# Mutations in a nanobody designed against a histidine kinase

The target was a histidine kinase from an Oscillospiraceae bacterium.

Target sequence (possibly a single domain): MQELSLNILDVANNSVKAGAKFVNISLNYDDKNYLKLTVSDDGSGMTKEVLSKLKDPFYTSRTTRKVGLGIPFLTLLAEQTGGYVEIESEVGIGTKIIASFDTNSIDMLPIGNLGSTASTLISGSPDVDFVFHVSRGELEFTLDSAEIKILLDGVPVSTPQVALFIEEYANDNFLQIIESK

Starting nanobody (VHH, numbered sequentially): QVQLVESGGGPVEAGGSLRLSCAASGRDLRGYVIAWFRQAPGKEREFLSVLSWSGRPGSIADSVKGRFTMSRDPAKITVYLQMNGLKPEDTAVYYCAALEQWPSMVSTDPDKYDDWGQGTQVTVSS

Folding the sequences together gives this model.
Amino acid sequence: MQELSLNILDVANNSVKAGAKFVNISLNYDDKNYLKLTVSDDGSGMTKEVLSKLKDPFYTSRTTRKVGLGIPFLTLLAEQTGGYVEIESEVGIGTKIIASFDTNSIDMLPIGNLGSTASTLISGSPDVDFVFHVSRGELEFTLDSAEIKILLDGVPVSTPQVALFIEEYANDNFLQIIESK
Amino acid sequence: QVQLVESGGGPVEAGGSLRLSCAASGRDLRGYVIAWFRQAPGKEREFLSVLSWSGRPGSIADSVKGRFTMSRDPAKITVYLQMNGLKPEDTAVYYCAALEQWPSMVSTDPDKYDDWGQGTQVTVSS
């Protein structure tokens, strides 16, 4: 992984595979430049047994290979900065993943193209509602795919011009907050 | 912030059935779970059942398992509690509650719920 946005894409795709109808992706920067990433969904959820094994790359690579390594890699990335990952899940209700990163750490990866991650998710899973929220202090921006679909009035979100617009619109707003320091 | 209004309570004979409704309203309900709790006189609030906004059932209390069923009308913002085989010990005020930032391993803990309805009285006579 060369950038965090690709790992976010992998983690959010796990929510889609879990049958989620709603996925929330939130990036909050605190006054010490810690990043709190939250990915939450209303998918099928996981048992405590499965949850305890999700951070182990050897378990996921042997038994759940098709699901990918998004959570183990997210955990590695967070812990490299001195942060952490917490996972809450309830069968039938869904899953919430919280990752903390010290963005001052020399080991912190760049965020990367978060607008491309947003566009890819929205275009690839049009029946799922995605909400992206980015905040730092009083600056904030929310991208809600349900609102975009209403504005499109029947034009599919997978249309190439729409996907490009979503990526550019998202990046224009996300980067103002991410880079504001 | 979710506004919740319970209805459908009232008197019922032991062995009878009752269906409670919880009408939820708010700006964006997609990030919520809805649960039923009850409070008998002199007792603490007791968790009964929880449902994700998409309609997936979660935990259910052992005291009501097999008798109570929670459901959601997909066309409306209404959650139901179907209560069958009612007993005098089911007499209580029944509350619906909403918890934002689903999912939570603590969905059975009433102290985690931020938004509550007024409650509806269920009285089961012998």
């Amino acid at each position: 992984m060369q950038e965090l946005s690709l790992n976010i894409l992998d983690v959010a795709n796990n929510s889609v595979k879990a049958g989620a109808k709603f996925v929330n992706i939130s990036l909050n920067y605190d006054d010490k430049n810690y990043l709190k990433l939250t990915v939450s969904d209303d998918g099928s959820g996981m048992t405590k047994e499965v949850l305890s094994k999700l951070k182990d790359p050897f378990y996921t690579s042997r038994t759940t290979r098709k699901v990918g390594l998004g959570i183990p890699f997210l955990t590695l990335l967070a812990e490299q900065t001195g942060g952490y990952v917490e996972i809450e899940s309830e069968v039938g209700i869904g899953t919430k993943i919280i990752a903390s990163f010290d963005t001052n750490s020399i080991d912190m990866l760049p965020i990367g193209n978060l607008g491309s991650t947003a566009s890819t998710l929205i275009s690839g899973s049009p029946d799922v509602d995605f909400v992206f929220h980015v905040s730092r202090g009083e600056l904030e921006f929310t991208l809600d795919s349900a609102e975009i679909k209403i504005l499109l009035d029947g034009v599919p979100v997978s249309t190439p011009q729409v996907a490009l617009f979503i990526e550019e619109y998202a990046n224009d707003n996300f980067l103002q907050i991410i880079e504001s320091k | 912030q979710v506004q919740l209004v319970e209805s459908g309570g009232g008197p019922v004979e032991a062995g009878g059935s009752l269906r409670l409704s919880c009408a939820a309203s708010g700006r964006d309900l997609r990030g919520y779970v809805i649960a039923w709790f009850r409070q008998a006189p002199g007792k603490e609030r007791e968790f009964l059942s929880v449902l994700s906004w998409s309609g997936r059932p979660g935990s259910i209390a052992d005291s009501v398992k097999g008798r109570f069923t929670m459901s959601r009308d997909p066309a409306k913002i209404t959650v139901y509690l179907q209560m069958n085989g009612l007993k005098p010990e089911d007499t209580a005020v029944y509350y619906c509650a909403a918890l934002e930032q689903w999912p939570s391993m603590v969905s059975t803990d009433p102290d985690k719920y931020d938004d509550w309805g007024q409650g509806t009285q269920v009285t089961v006579s012998s």

All effects on binding described here were derived from computed structures, and neither the structures nor the effects were measured in a laboratory.

## p.Arg30Tyr

The CDR1 mutation p.Arg30Tyr greatly reduced predicted binding relative to the starting design, the initial baseline. Arg30 had rested against target Phe22 and formed salt bridges with target Asp129 and Asp144. The mutant could not be placed reliably, plausibly because neutral tyrosine cannot balance these acidic residues.

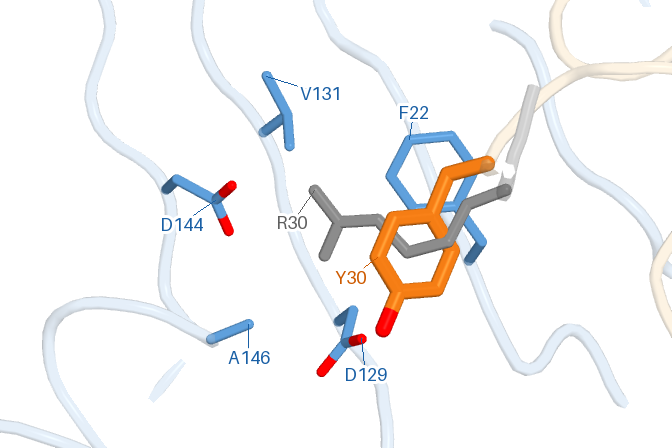
p.Arg30Tyr overlaid on the baseline pose near target Phe22, Asp129 and Asp144, with the old side chain gray, the new one orange and target residues blue. Here and below, any dashes link polar atoms that lie close in one sampled model; the description keeps to bonds found in a majority of the models.

## p.Arg30Phe

The p.Arg30Phe mutant was predicted to bind far worse and had no dependable binding mode. A phenyl ring could in principle stack on target Phe22, but this apparently did not compensate for removing the salt bridges.

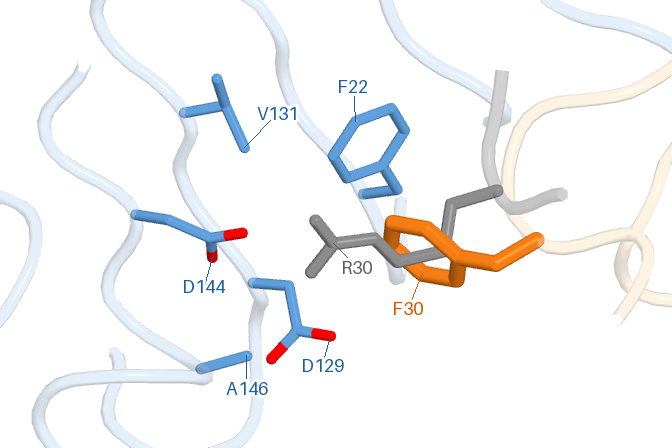
p.Arg30Phe superimposed on the baseline pose beside target Phe22, Asp129 and Asp144.

## p.Pro57His

In CDR2, p.Pro57His had a strongly negative predicted effect. Pro57 had only grazed target Val91 and Gly92, and the mutant's position was uncertain, so contacts did not explain the loss. Proline's rigid backbone may have helped to orient the neighboring binder Arg56.

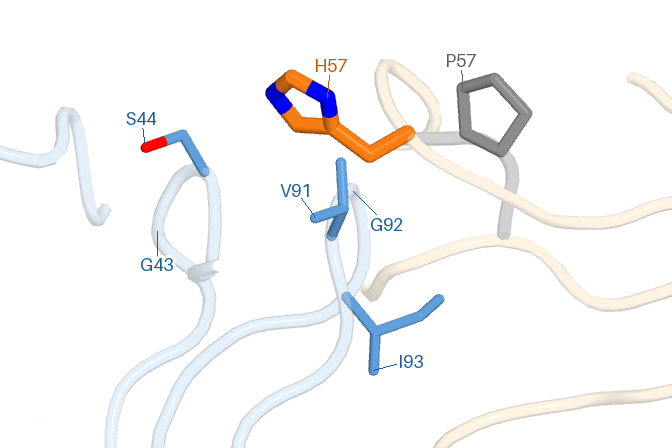
p.Pro57His overlaid on the baseline pose near target Val91 and Gly92.

## p.Ser54Lys + p.Trp102Tyr

Predicted binding was sharply reduced by p.Ser54Lys + p.Trp102Tyr. Ser54 in CDR2 had lain against target Lys21, while Trp102 in CDR3 had covered target strand residues Phe22, Asn24, Ser40 and Asp41. No reliable complex emerged. The new lysine may have repelled target Lys21, or tyrosine may have fitted the strands poorly, but neither was tested alone.

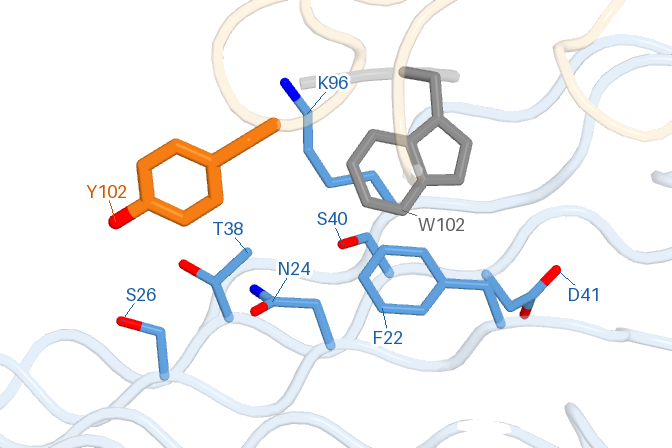
p.Trp102Tyr placed on the baseline pose with target Phe22, Asn24, Ser40 and Asp41.

## p.Arg30Leu + p.Arg56Ser

With p.Arg30Leu + p.Arg56Ser, the nanobody was predicted to bind much worse. Arg56 had hydrogen-bonded to the target backbone at Gly19 and Asp42 and lain along Gly43, Ser44 and Gly92. Serine was probably too short to reach these loops, and leucine could not form the salt bridges of Arg30. Either change could account for the mutant's uncertain placement.

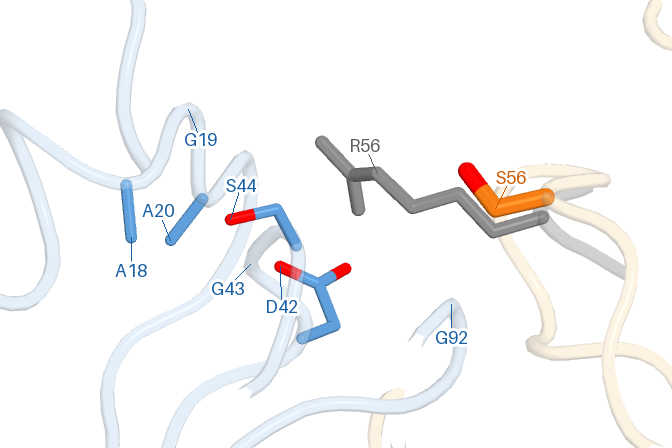
p.Arg56Ser overlaid on the baseline pose among target Gly19, Asp42, Gly43, Ser44 and Gly92.

## p.Arg30Val

The predicted effect of p.Arg30Val was strongly negative, and no trustworthy orientation was found. A small hydrophobic residue thus fared like the aromatic ones, suggesting that target Asp129 and Asp144 favored arginine's charge and reach.

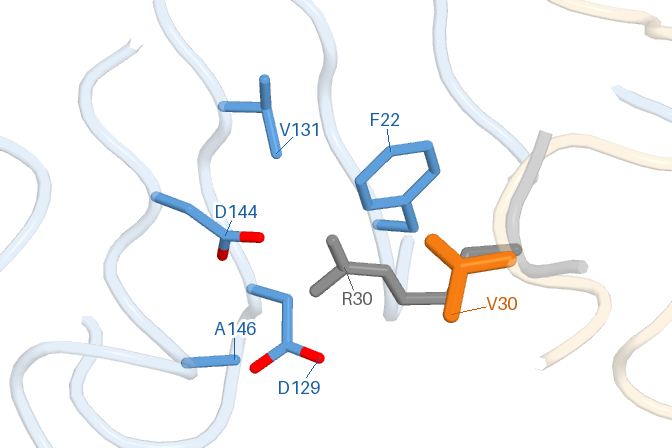
p.Arg30Val superimposed on the baseline pose near target Phe22, Asp129 and Asp144.

## p.Gly31Met

Introducing p.Gly31Met into CDR1 reduced predicted binding. Methionine settled against target Phe22, which glycine had only brushed, but binder Val33 lost its contact with target Ile93. The added bulk may have shifted the binder, offsetting the local gain. The starting design remained the baseline.

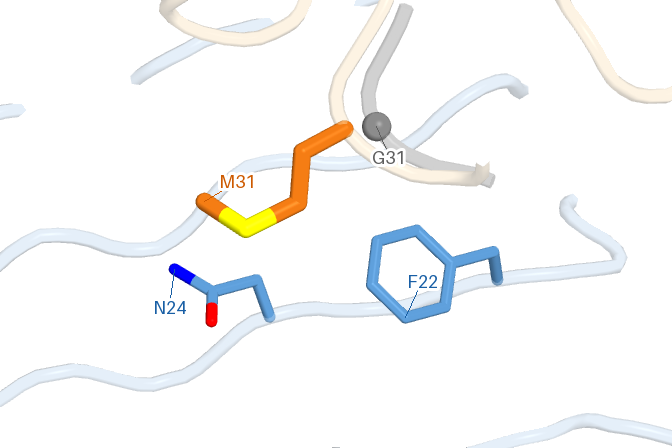
p.Gly31Met beside target Phe22 and Asn24.

## p.Pro103Ala

The CDR3 mutation p.Pro103Ala improved predicted binding and was carried into a new baseline. Proline had made marginal contact with target Glu88 and Lys96, and alanine only skimmed Lys96. Further along the loop, the backbone of binder Ser107 gained a hydrogen bond to target Glu90. Removing the proline ring may have freed CDR3 to align with the target strand.

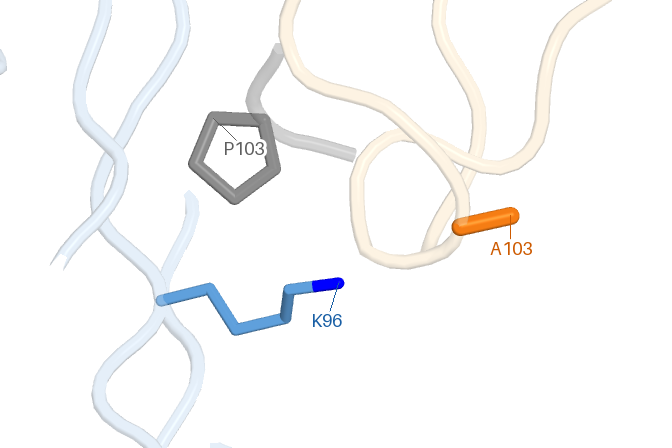
p.Pro103Ala near target Lys96, with the previous binder overlaid on the new pose.

## p.Trp102Arg + p.Val106Ser

The p.Trp102Arg + p.Val106Ser mutant was predicted to bind better and became the baseline. Arg102 kept tryptophan's contact with target Asn24 and its backbone hydrogen bond to target Lys96, but gave up packing against Phe22, Ser40, Asp41 and Lys96. Ser106, like valine, lay at the fringe of target Glu90.

New hydrogen bonds linked binder Ser59 to target Glu90, and the backbones of binder Ala103 and Met105 to target Lys96 and Glu88, respectively. Better loop alignment may have outweighed the lost aromatic packing, although the two mutations' contributions could not be separated.

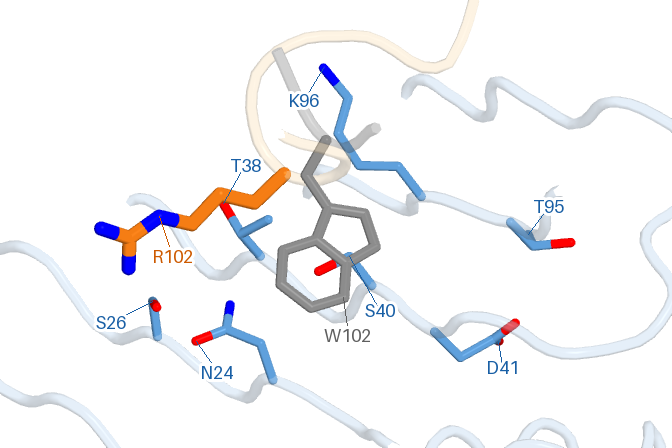
p.Trp102Arg with target Asn24, Ser40, Asp41 and Lys96.

## p.Arg56Asp + p.Ala103Ser + p.Ser104Ile

Combining p.Arg56Asp + p.Ala103Ser + p.Ser104Ile greatly reduced predicted binding. Arg56 had donated hydrogen bonds to the target backbone at Gly19, Asp42 and Gly43, whereas Asp56 merely grazed Gly92. Position 103 lost its backbone bond to target Lys96, and binder Ser54, Ser59 and Met105 also lost hydrogen bonds.

Ile104 packed against target Glu88 and Ile93 through Lys96, where serine had made little contact, and the binder Gly55 backbone bonded to target Asp42. These gains did not suffice. A short, negative side chain facing backbone carbonyls and an aspartate was a likely liability, though it was not tested alone.

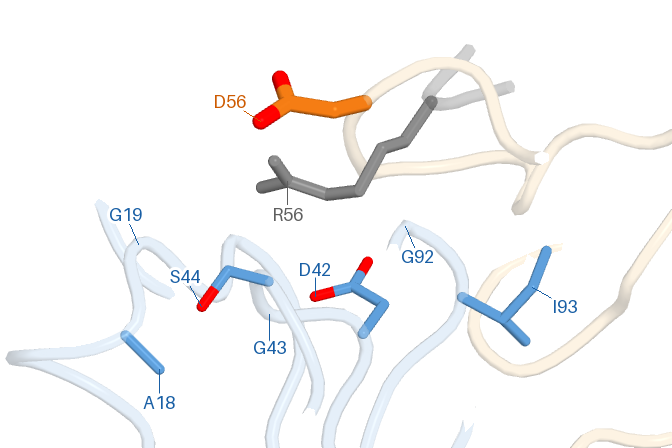
p.Arg56Asp among target Gly19, Asp42, Gly43 and Gly92.

## p.Gln101Leu + p.Met105Val + p.Ser107Gly

Predicted binding was essentially unchanged by p.Gln101Leu + p.Met105Val + p.Ser107Gly, and the baseline was retained. Leu101 still touched target Asp42 but lacked glutamine's hydrogen bond to the Ile93 backbone. Val105 preserved the strand packing and added target Ser89, but lost the backbone bond to Glu88. Gly107 held target Glu90 through its backbone only, without serine's side-chain bond.

Elsewhere, binder Ser59 gained a hydrogen bond to the target Val91 backbone, while binder Val33 and Arg56 lost packing. The gains and losses may have roughly cancelled.

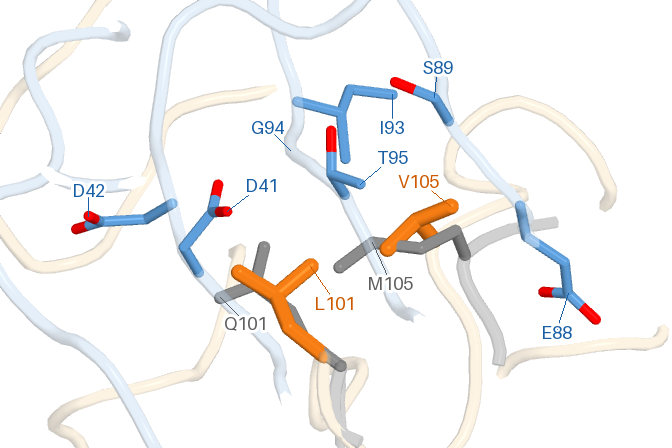
p.Met105Val and p.Gln101Leu with target Asp42, Glu88, Ser89 and Ile93.

## p.Ser52Leu + p.Gln101Leu + p.Ala103Ser

The predicted effect of p.Ser52Leu + p.Gln101Leu + p.Ala103Ser was positive, and all three mutations entered the baseline. Ser52 in CDR2 had scarcely reached target Ile93, and Gln101 had bonded to its backbone while touching Asp42. Both leucines now pressed against target Asp42 and Ile93. Ser103 retained the backbone bond to target Lys96.

Hydrogen bonds appeared from binder Arg56 to the target Gly92 backbone, and from binder Ser104 and the Ser106 backbone to target Glu88. Binder Val33 and Val50 lost contact with target Ile93, and binder Ser54 lost its bond to target Asp42. The leucines may have enclosed the hydrophobic Ile93 more effectively, but no mutation could be credited individually.

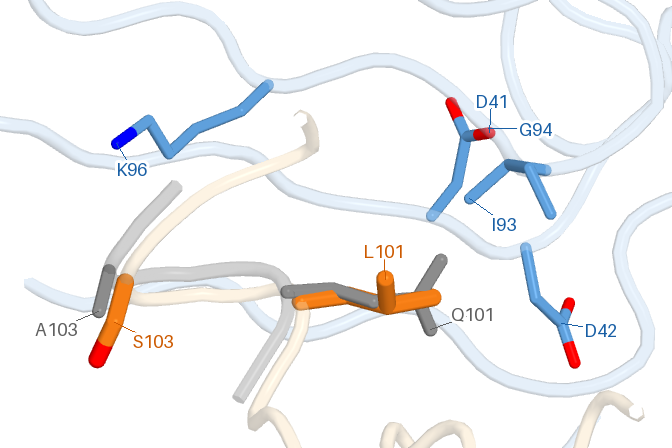
p.Gln101Leu and p.Ala103Ser with target Asp42, Ile93 and Lys96.

## p.Leu101Trp + p.Met105Arg

The p.Leu101Trp + p.Met105Arg mutant was predicted to bind far worse, and its complex was too uncertain to interpret. Leu101 had fitted against target Asp42 and Ile93, while Met105 had spanned target Glu88, Ser89 and Gly94 through Lys96. Tryptophan may have been too bulky, or arginine poorly accommodated beside target Lys96.

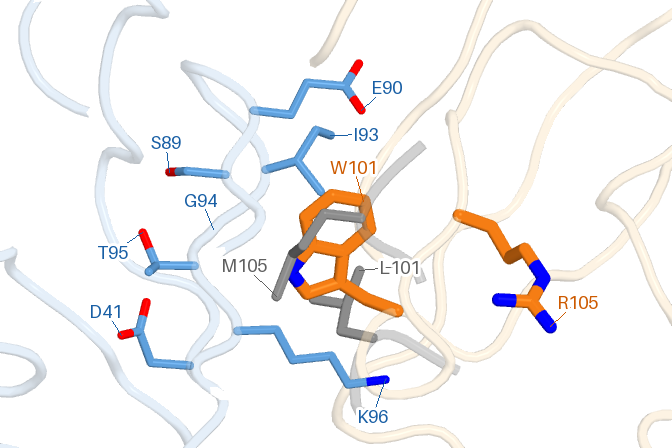
p.Leu101Trp and p.Met105Arg near target Ser89, Ile93, Gly94 and Lys96.

## p.Arg56Phe + p.Leu101Trp

A large reduction in predicted binding followed p.Arg56Phe + p.Leu101Trp, with no reliable placement. Phenylalanine could not reproduce arginine's hydrogen bonds to the target backbone at Asp42, Gly43 and Gly92. Tryptophan may again have crowded the site occupied by Leu101, so the cause remained ambiguous.

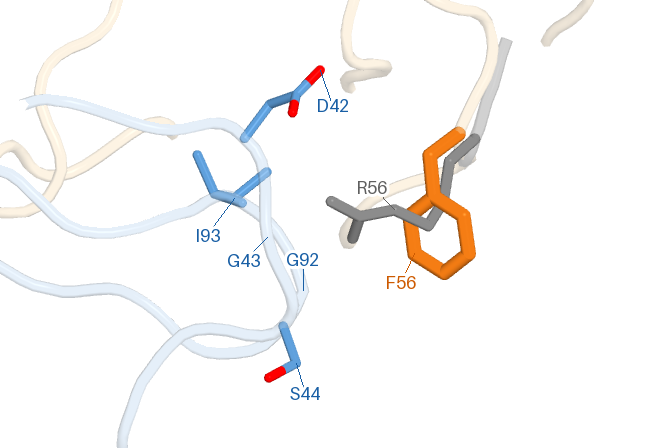
p.Arg56Phe overlaid on the baseline pose near target Asp42, Gly43 and Gly92.

## p.Arg30Lys + p.Arg56Leu + p.Leu101Ile

Together, p.Arg30Lys + p.Arg56Leu + p.Leu101Ile had a strongly negative predicted effect and left the binding mode unresolved. Leu56 removed the hydrogen-bond donors facing the target loops. Lys30 preserved charge and Ile101 preserved hydrophobicity, but both altered shape, so any of the three could have contributed.

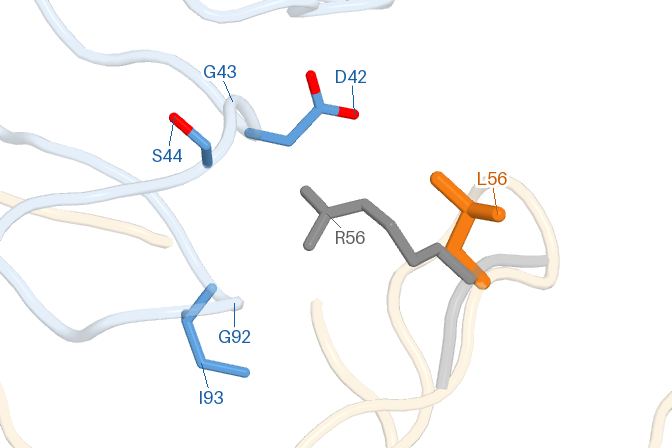
p.Arg56Leu superimposed on the baseline pose near target Asp42, Gly43 and Gly92.

## Final design and target preferences

The best design carried p.Ser52Leu + p.Gln101Leu + p.Trp102Arg + p.Pro103Ser + p.Val106Ser. It was predicted to bind far better than the starting nanobody, with a confidently modelled interface.

Final sequence: QVQLVESGGGPVEAGGSLRLSCAASGRDLRGYVIAWFRQAPGKEREFLSVLLWSGRPGSIADSVKGRFTMSRDPAKITVYLQMNGLKPEDTAVYYCAALELRSSMSSTDPDKYDDWGQGTQVTVSS

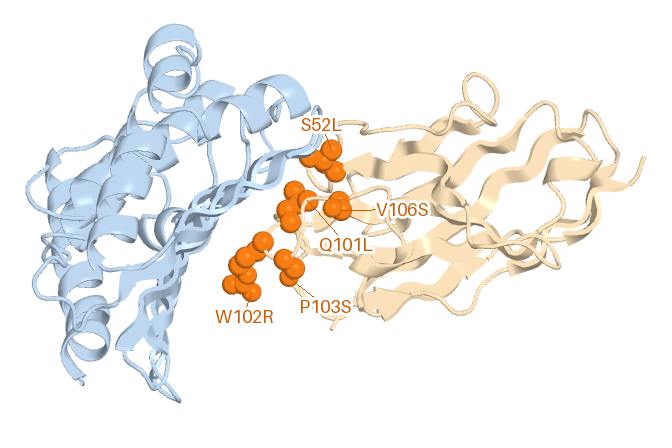
The final complex, with the target pale blue, the binder pale orange and side chains differing from the start as orange spheres.

The predictions favored arginine at binder position 30, paired with target Asp129 and Asp144, and at position 56, donating hydrogen bonds to the target's loop backbone. They also favored a combination with leucines at binder positions 52 and 101 around target Ile93. In CDR3, the preferred design had Arg102 against target Asn24, Met105 across the strands, and serines at 103, 104, 106 and 107 bonding to target Glu88, Glu90 or Lys96, often through the binder backbone.

The predictions disfavored uncharged replacements for Arg30, methionine at 31, histidine in place of Pro57 and proline at 103. Replacement of Arg56 and tryptophan at 101 also appeared best avoided, although that evidence came only from combined mutations.